# Shaping a nanobody interface with bacterial superoxide dismutase

The target is a bacterial superoxide dismutase: MKYLAIEQDTGADGQAFTPELLRSEAFRAHELYLEGSIRELYFDENHYAVLVLECESREKAGAVLASLPLVSNGLIRFAIRELHPYTGFGRIIVDPGFGSVSC

The starting nanobody, numbered sequentially along its chain: QVQLQESGGGLVQAGGSLRLSCTTSGFTDGLVYLSWFRQAPGEEREFVGFIRIKVGYTRYADSVKGRFTISRDNAKNTFYLQMNSLKTEDTAVYYCAALDIMELRTYWGQGTQVTVSS

Every description of binding here rests on an assessment of predicted interfaces, so structures and outcomes alike are computed, not measured.

## Around the target loop from D9 to T18

The first candidate makes two substitutions in the binder, Y33→F and Y57→T. Y33, in CDR1, rests against target F17, while Y57, in CDR2, lies on target D9 and hydrogen-bonds to the backbone of T10. The result is expected to be a much weaker binder than the starting design. No reliable pose emerges, so the cost could lie in the missing hydroxyl at 33, the missing ring at 57, or both.

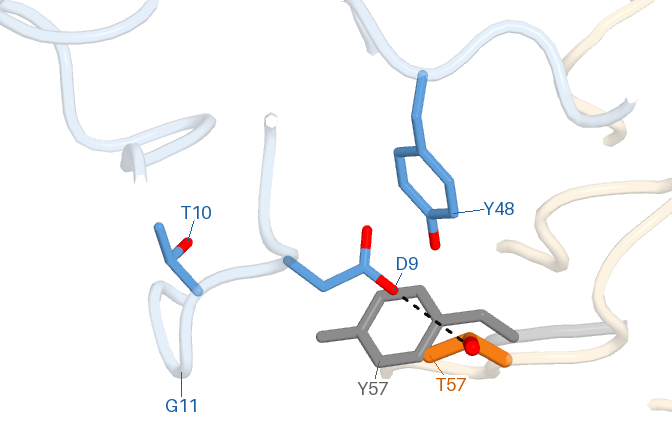
Y57→T near target D9, T10, G11 and Y48, with the old side chain gray, the new one orange and target residues blue. Throughout, dashed lines are the polar contacts of just the one model drawn; only those that persist from model to model count as bonds in the text.

Next, R59→H is paired with L99→E. R59 hydrogen-bonds to the target backbone at T10 and L75, and L99, in CDR3, nestles among target F17, T18, P19 and L22. A far weaker binder is expected, and its placement is uncertain. Burying a carboxylate among mostly nonpolar neighbours is a plausible penalty, though the histidine may contribute.

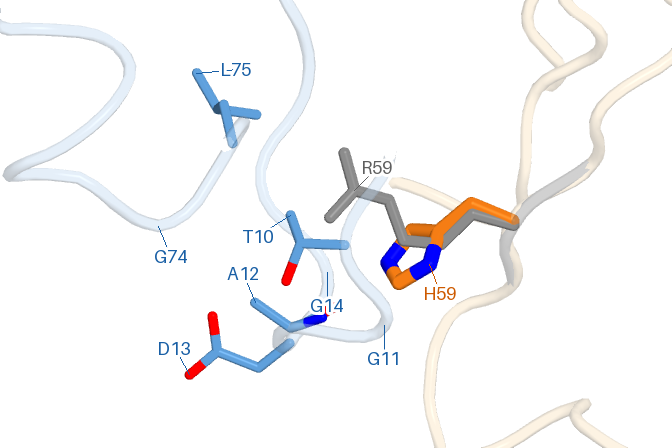
R59→H, laid onto the earlier design's pose, with target T10 to G14, G74 and L75.

Again from the starting design, a candidate combines V55→I and R59→Q. V55 touches target N46 and Y48, and R59 reaches the backbone of target T10 and L75. This one is expected to be a stronger binder, and it becomes the current lead, carrying both substitutions forward.

I55 keeps the same partners. Q59 hydrogen-bonds to target T10 and the A12 backbone, and lies against G14. Nearby, binder R52 gains a salt bridge to target D9, and binder Y57 moves its hydrogen bond from the target backbone at T10 to G11. Glutamine, which both donates and accepts hydrogen bonds, may suit this loop better than arginine, but the gain belongs to the pair.

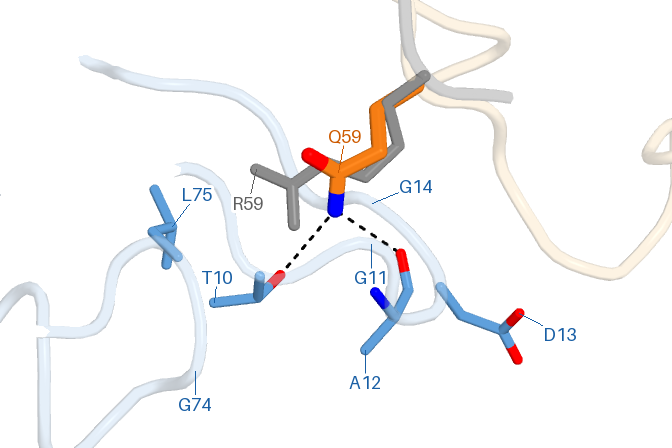
R59→Q beside target T10 to G14, G74 and L75.

## CDR3 and the target helix

L99→W replaces the leucine that sits among target F17, T18, P19 and L22. Compared with the current lead, the candidate is expected to be a much weaker binder. There is no dependable pose to inspect, but tryptophan may simply be too large. Together with the earlier glutamate, this suggests a site suited to a nonpolar side chain of moderate size.

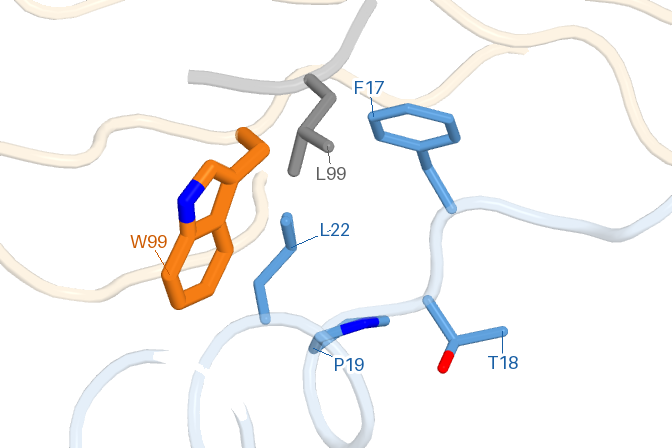
L99→W among target F17, T18, P19 and L22.

Further along CDR3, L104→F changes a residue that spans target P19, L22 and R23. Here too the expectation is a far weaker binder. Of those partners, phenylalanine retains only L22. Its flat ring probably follows the helix surface less well than branched leucine does, a reminder that a larger side chain can touch less.

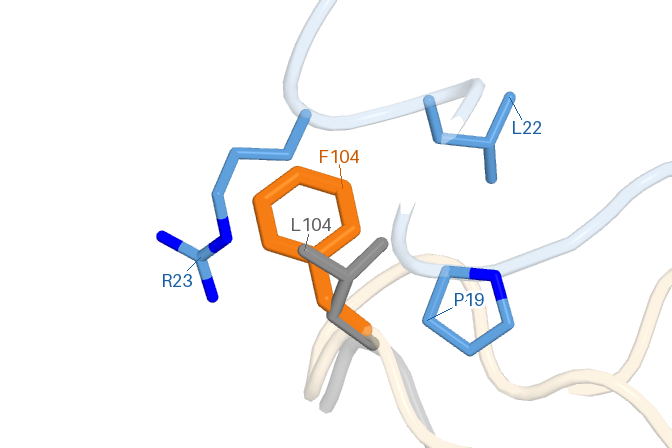
L104→F against target P19, L22 and R23.

## Around target F17 and the stretch from E45 to Y48

F50→R and Y57→I alter two aromatic residues of CDR2. F50 leans on target F17, and Y57 contacts target D9 and hydrogen-bonds to the G11 backbone. The double substitution is expected to give a much weaker binder. The complex cannot be placed with confidence, and the loss of either ring could be responsible.

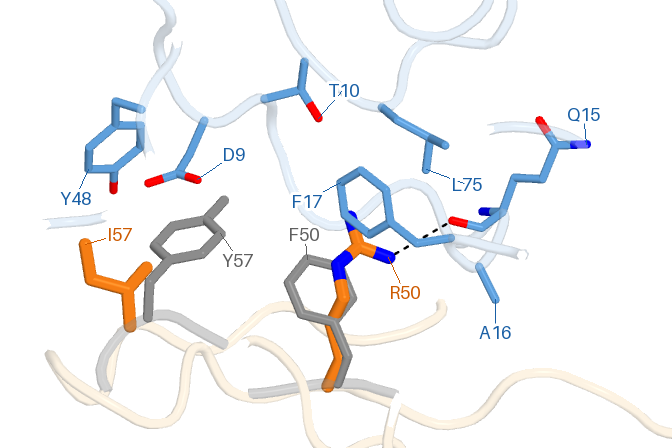
F50→R and Y57→I near target D9, T10, Q15, A16 and F17.

A related candidate takes F50→R with Y57→T, replacing the same rings beside target F17, D9 and G11. It is also expected to be a far weaker binder than the current lead.

R50 still touches target F17 and hydrogen-bonds to the Q15 backbone, while T57 hydrogen-bonds to target D9. Among other shifts, binder K65 gains a bond to the backbone of target G11, and binder Q59 loses its bond to target A12. The new polar contacts may not repay the lost aromatic packing, since polar groups must give up water to pair with each other.

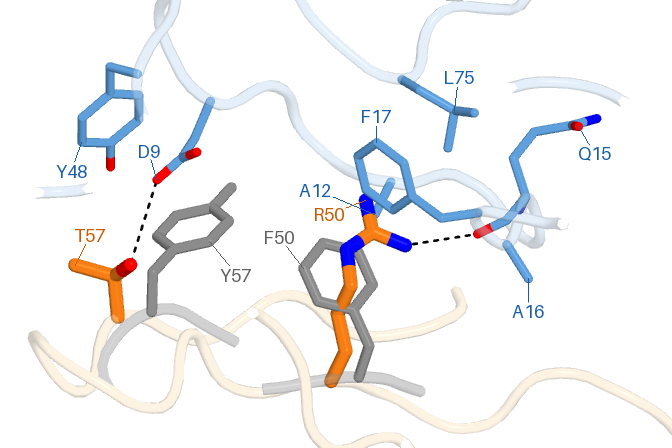
F50→R and Y57→T near target D9, A12, Q15, A16 and F17.

K54→F exchanges a lysine that hydrogen-bonds to the backbone of target E45. A much weaker binder is expected. No trustworthy pose is available to explain why. Phenylalanine's side chain cannot make that bond, and its rigid bulk may fit poorly where a flexible chain lay.

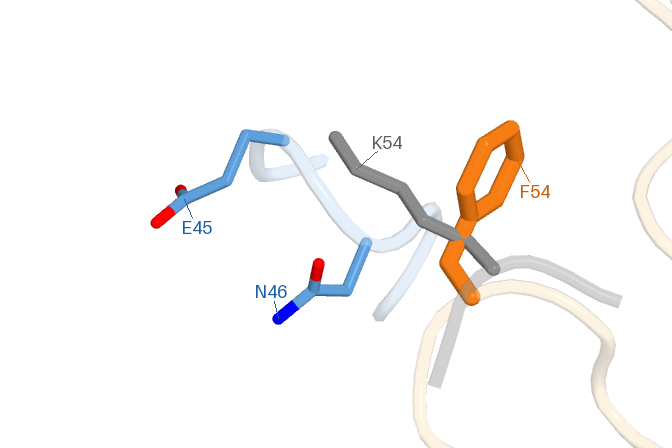
K54→F, laid onto the earlier design's pose, beside target E45 and N46.

The following candidate carries Y33→I and R52→I. Y33 contacts target F17. R52 forms salt bridges with target E7 and D9, hydrogen-bonds to the N46 backbone and lies against Y48. Together they are expected to yield a far weaker binder. The binding geometry is unresolved, but isoleucine can reproduce none of arginine's polar contacts, a likely cost that cannot be separated from the change at 33.

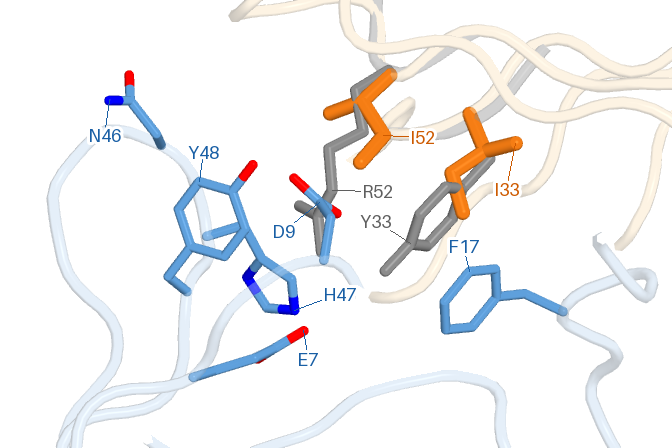
R52→I and Y33→I, laid onto the earlier design's pose, with target E7, D9, F17 and N46 to Y48.

Y33→L and F50→Y change two rings that both meet target F17. This candidate is expected to be a much weaker binder, and it has no well-defined pose. Removing one ring and adding a hydroxyl to the other may disturb a closely fitted aromatic cluster, though either change might suffice.

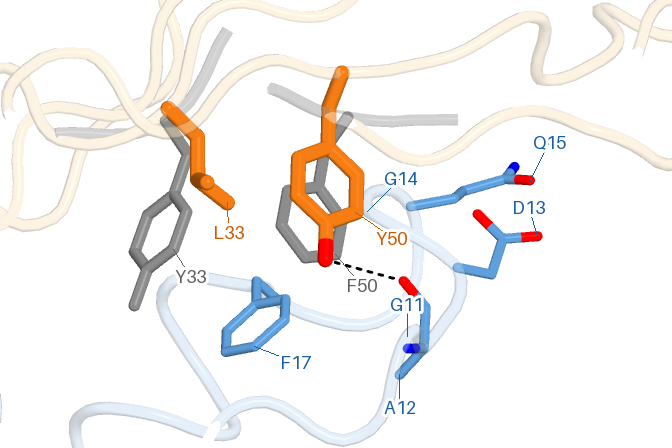
F50→Y and Y33→L with target G11 to Q15 and F17.

## CDR1, target H47 and the interface edges

V32→T alters a CDR1 residue that rests against target H47. The candidate is expected to be a stronger binder, so T32 joins I55 and Q59 in the current lead.

Threonine has nearly the shape of valine, with a hydroxyl in place of one methyl. It keeps the packing and adds a hydrogen bond to target H47, which probably explains the gain. The backbone of binder D29 now bonds to that histidine too, and binder K54 settles against target N46 and H47, giving up its bond to E45. Binder R52 loses its salt bridge to target D9, and binder L104 its packing against target P19. Even a small substitution can rearrange contacts well beyond its own position.

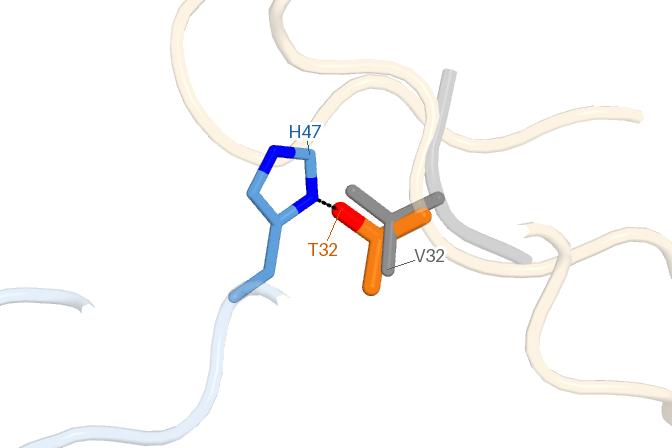
V32→T beside target H47.

On this background come L31→F and R105→G. L31 only grazes target H47, and R105 makes similarly slight contact with target P19. The pair is expected to produce a far weaker binder. No reliable pose results, and such marginal contacts do not explain the drop. An effect on the shape of the binder's own loops is possible.

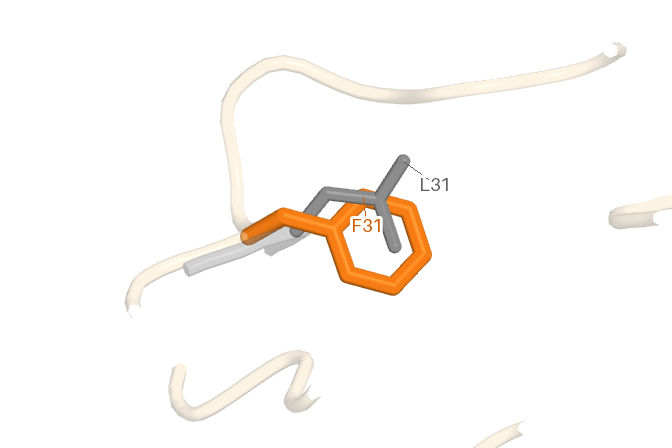
L31→F, with no target residue close enough to be drawn.

Q59→R restores the original arginine, accompanied by E103→D. Q59 hydrogen-bonds to target T10 and touches G14, whereas E103 has no consistent target partner. Relative to the current lead, a much weaker binder is expected. Its pose is uncertain. The outcome fits a preference for glutamine at 59, although shortening residue 103 could also affect CDR3.

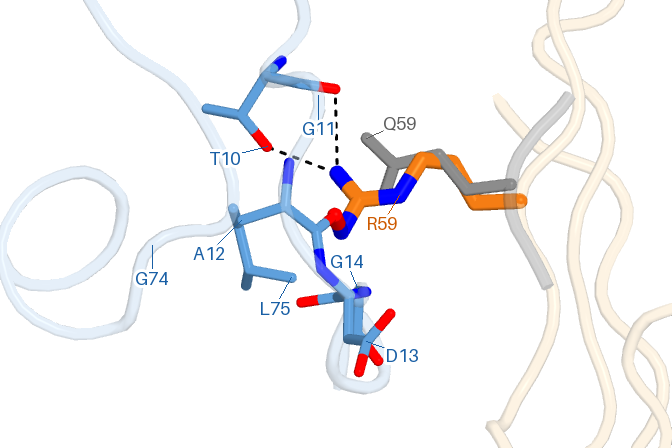
Q59→R near target T10 to G14, G74 and L75.

L31→G, on its own, removes the side chain that brushes target H47. This is expected to be a far weaker binder, with no settled placement on the target. Direct contact is again too slight to account for it. Leucine may help hold CDR1 in shape, a job that flexible glycine, and perhaps the earlier phenylalanine, would do poorly.

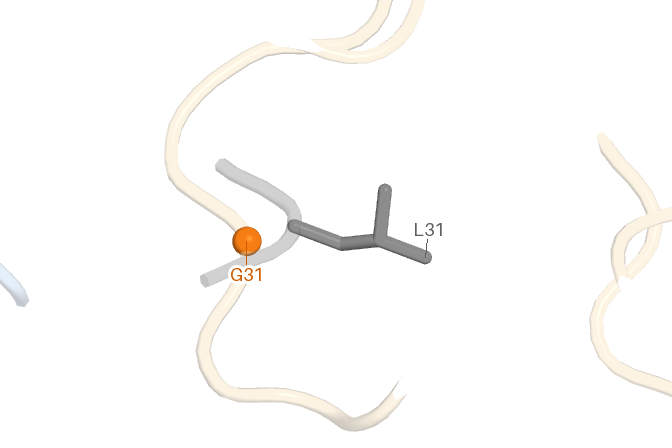
L31→G, with no target residue near enough to appear.

## The CDR2 face and binder Y33

I55→P arrives together with Y57→R. I55 lies against target N46 and Y48, while Y57 touches target D9 and bonds to the G11 backbone. The combination is expected to make a much weaker binder.

R57 forms a salt bridge with target D9 and bonds to the T10 backbone, but P55 keeps only target Y48. Binder R52 loses its salt bridge to target E7, and binder T32 and K54 no longer pack against target H47. Proline may distort CDR2, or the lost ring may matter. Either way, a new charge pair has to be weighed against what disappears around it.

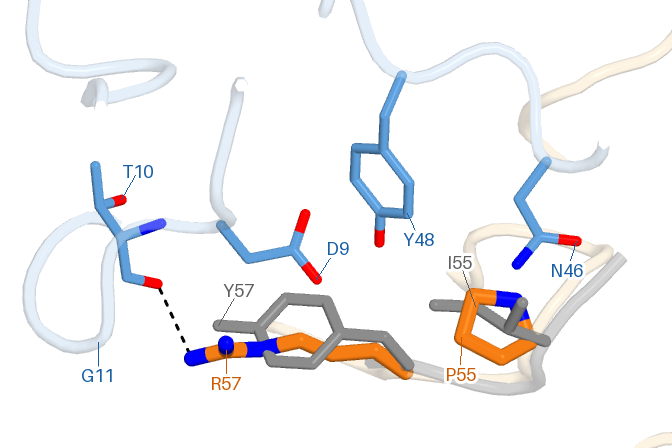
Y57→R and I55→P with target D9, T10, G11, N46 and Y48.

Y33→S replaces the tyrosine beside target F17, this time with no accompanying change. The expected result is a far weaker binder, whose pose remains undetermined. Serine keeps a hydroxyl but lacks the ring and its reach. Since the candidates carrying phenylalanine, isoleucine or leucine here also fare poorly, albeit with second substitutions, the whole tyrosine may be needed.

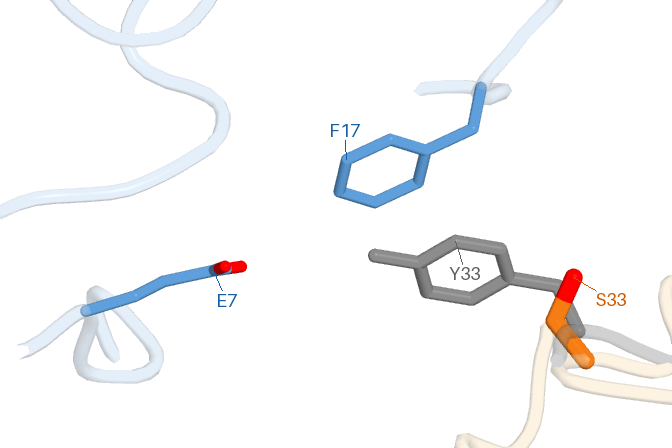
Y33→S, laid onto the earlier design's pose, with target E7 and F17.

Q59→T shortens the residue that bonds to target T10 and touches G14. This candidate is expected to be a much weaker binder than the current lead. T59 stays against target G14 and bonds to its backbone, but the T10 bond is gone. Among other rearrangements, binder R52 loses a hydrogen bond to target Y48. This single substitution suggests that polarity alone is insufficient at 59 and that glutamine's length matters.

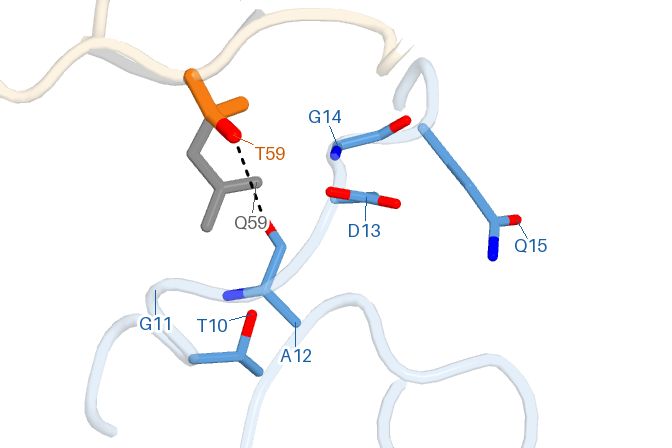
Q59→T beside target T10 to Q15.

K54→I is combined with Q59→W. K54 lies along target N46 and H47, and Q59 engages target T10 and G14. A far weaker binder is expected.

I54 keeps the lysine's partners, while W59 spreads over target A12, D13, G14 and L75, bonding to the A12 backbone instead of T10. The backbone-to-backbone hydrogen bond between binder Y60 and target G14 disappears, as does the packing of binder L99 on target T18 and binder I101 on target H47. Tryptophan may nudge the surfaces out of register, although losing the lysine could also contribute.

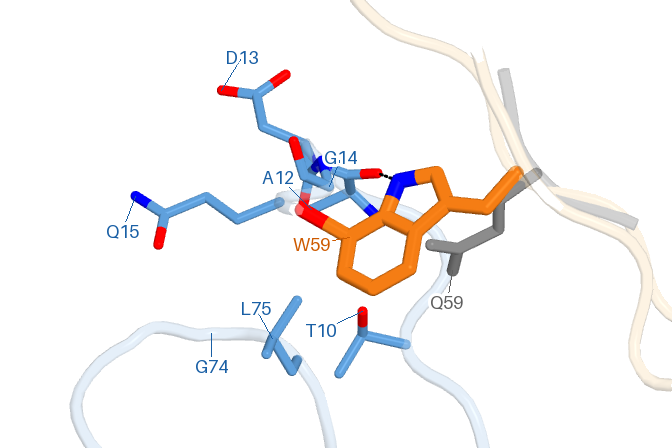
Q59→W with target T10, A12 to Q15, G74 and L75.

## The interface as a whole

The best design carries V32→T, V55→I and R59→Q. It has a confidently predicted interface and is expected to be a much stronger binder than the starting nanobody.

Its sequence is: QVQLQESGGGLVQAGGSLRLSCTTSGFTDGLTYLSWFRQAPGEEREFVGFIRIKIGYTQYADSVKGRFTISRDNAKNTFYLQMNSLKTEDTAVYYCAALDIMELRTYWGQGTQVTVSS

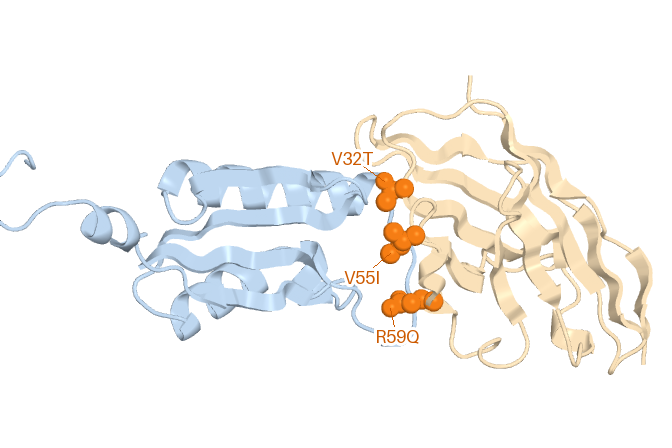
The final complex, with the target pale blue, the binder pale orange and the side chains that differ from the start as orange spheres.

Around target F17 and the adjoining helix, the predictions favor closely fitted packing: aromatic Y33 and F50 on the binder, and branched aliphatic L99, I101 and L104. The binder's framework adds F37 and F47 against target A16, and a salt bridge from K65 to target D13, though these three positions, like I101, are never varied.

Along the target's polar surfaces, they favor hydrogen-bonding groups with suitable reach. Binder T32 pairs with target H47, binder Q59 with target T10, and binder Y57 with the target backbone at G11. Binder R52 links target E7 to the N46 to Y48 stretch, where the binder's flexible K54 and nonpolar I55 also pack.

The predictions disfavor aromatic bulk at binder positions 54, 99 and 104, and the smaller residues tried alone at 31, 33 and 59. Paired substitutions also caution against putting charge at 99 or trading the rings at 50 and 57 for polar contacts. What they reward on this target is modest change that preserves the packing while refining the hydrogen bonds.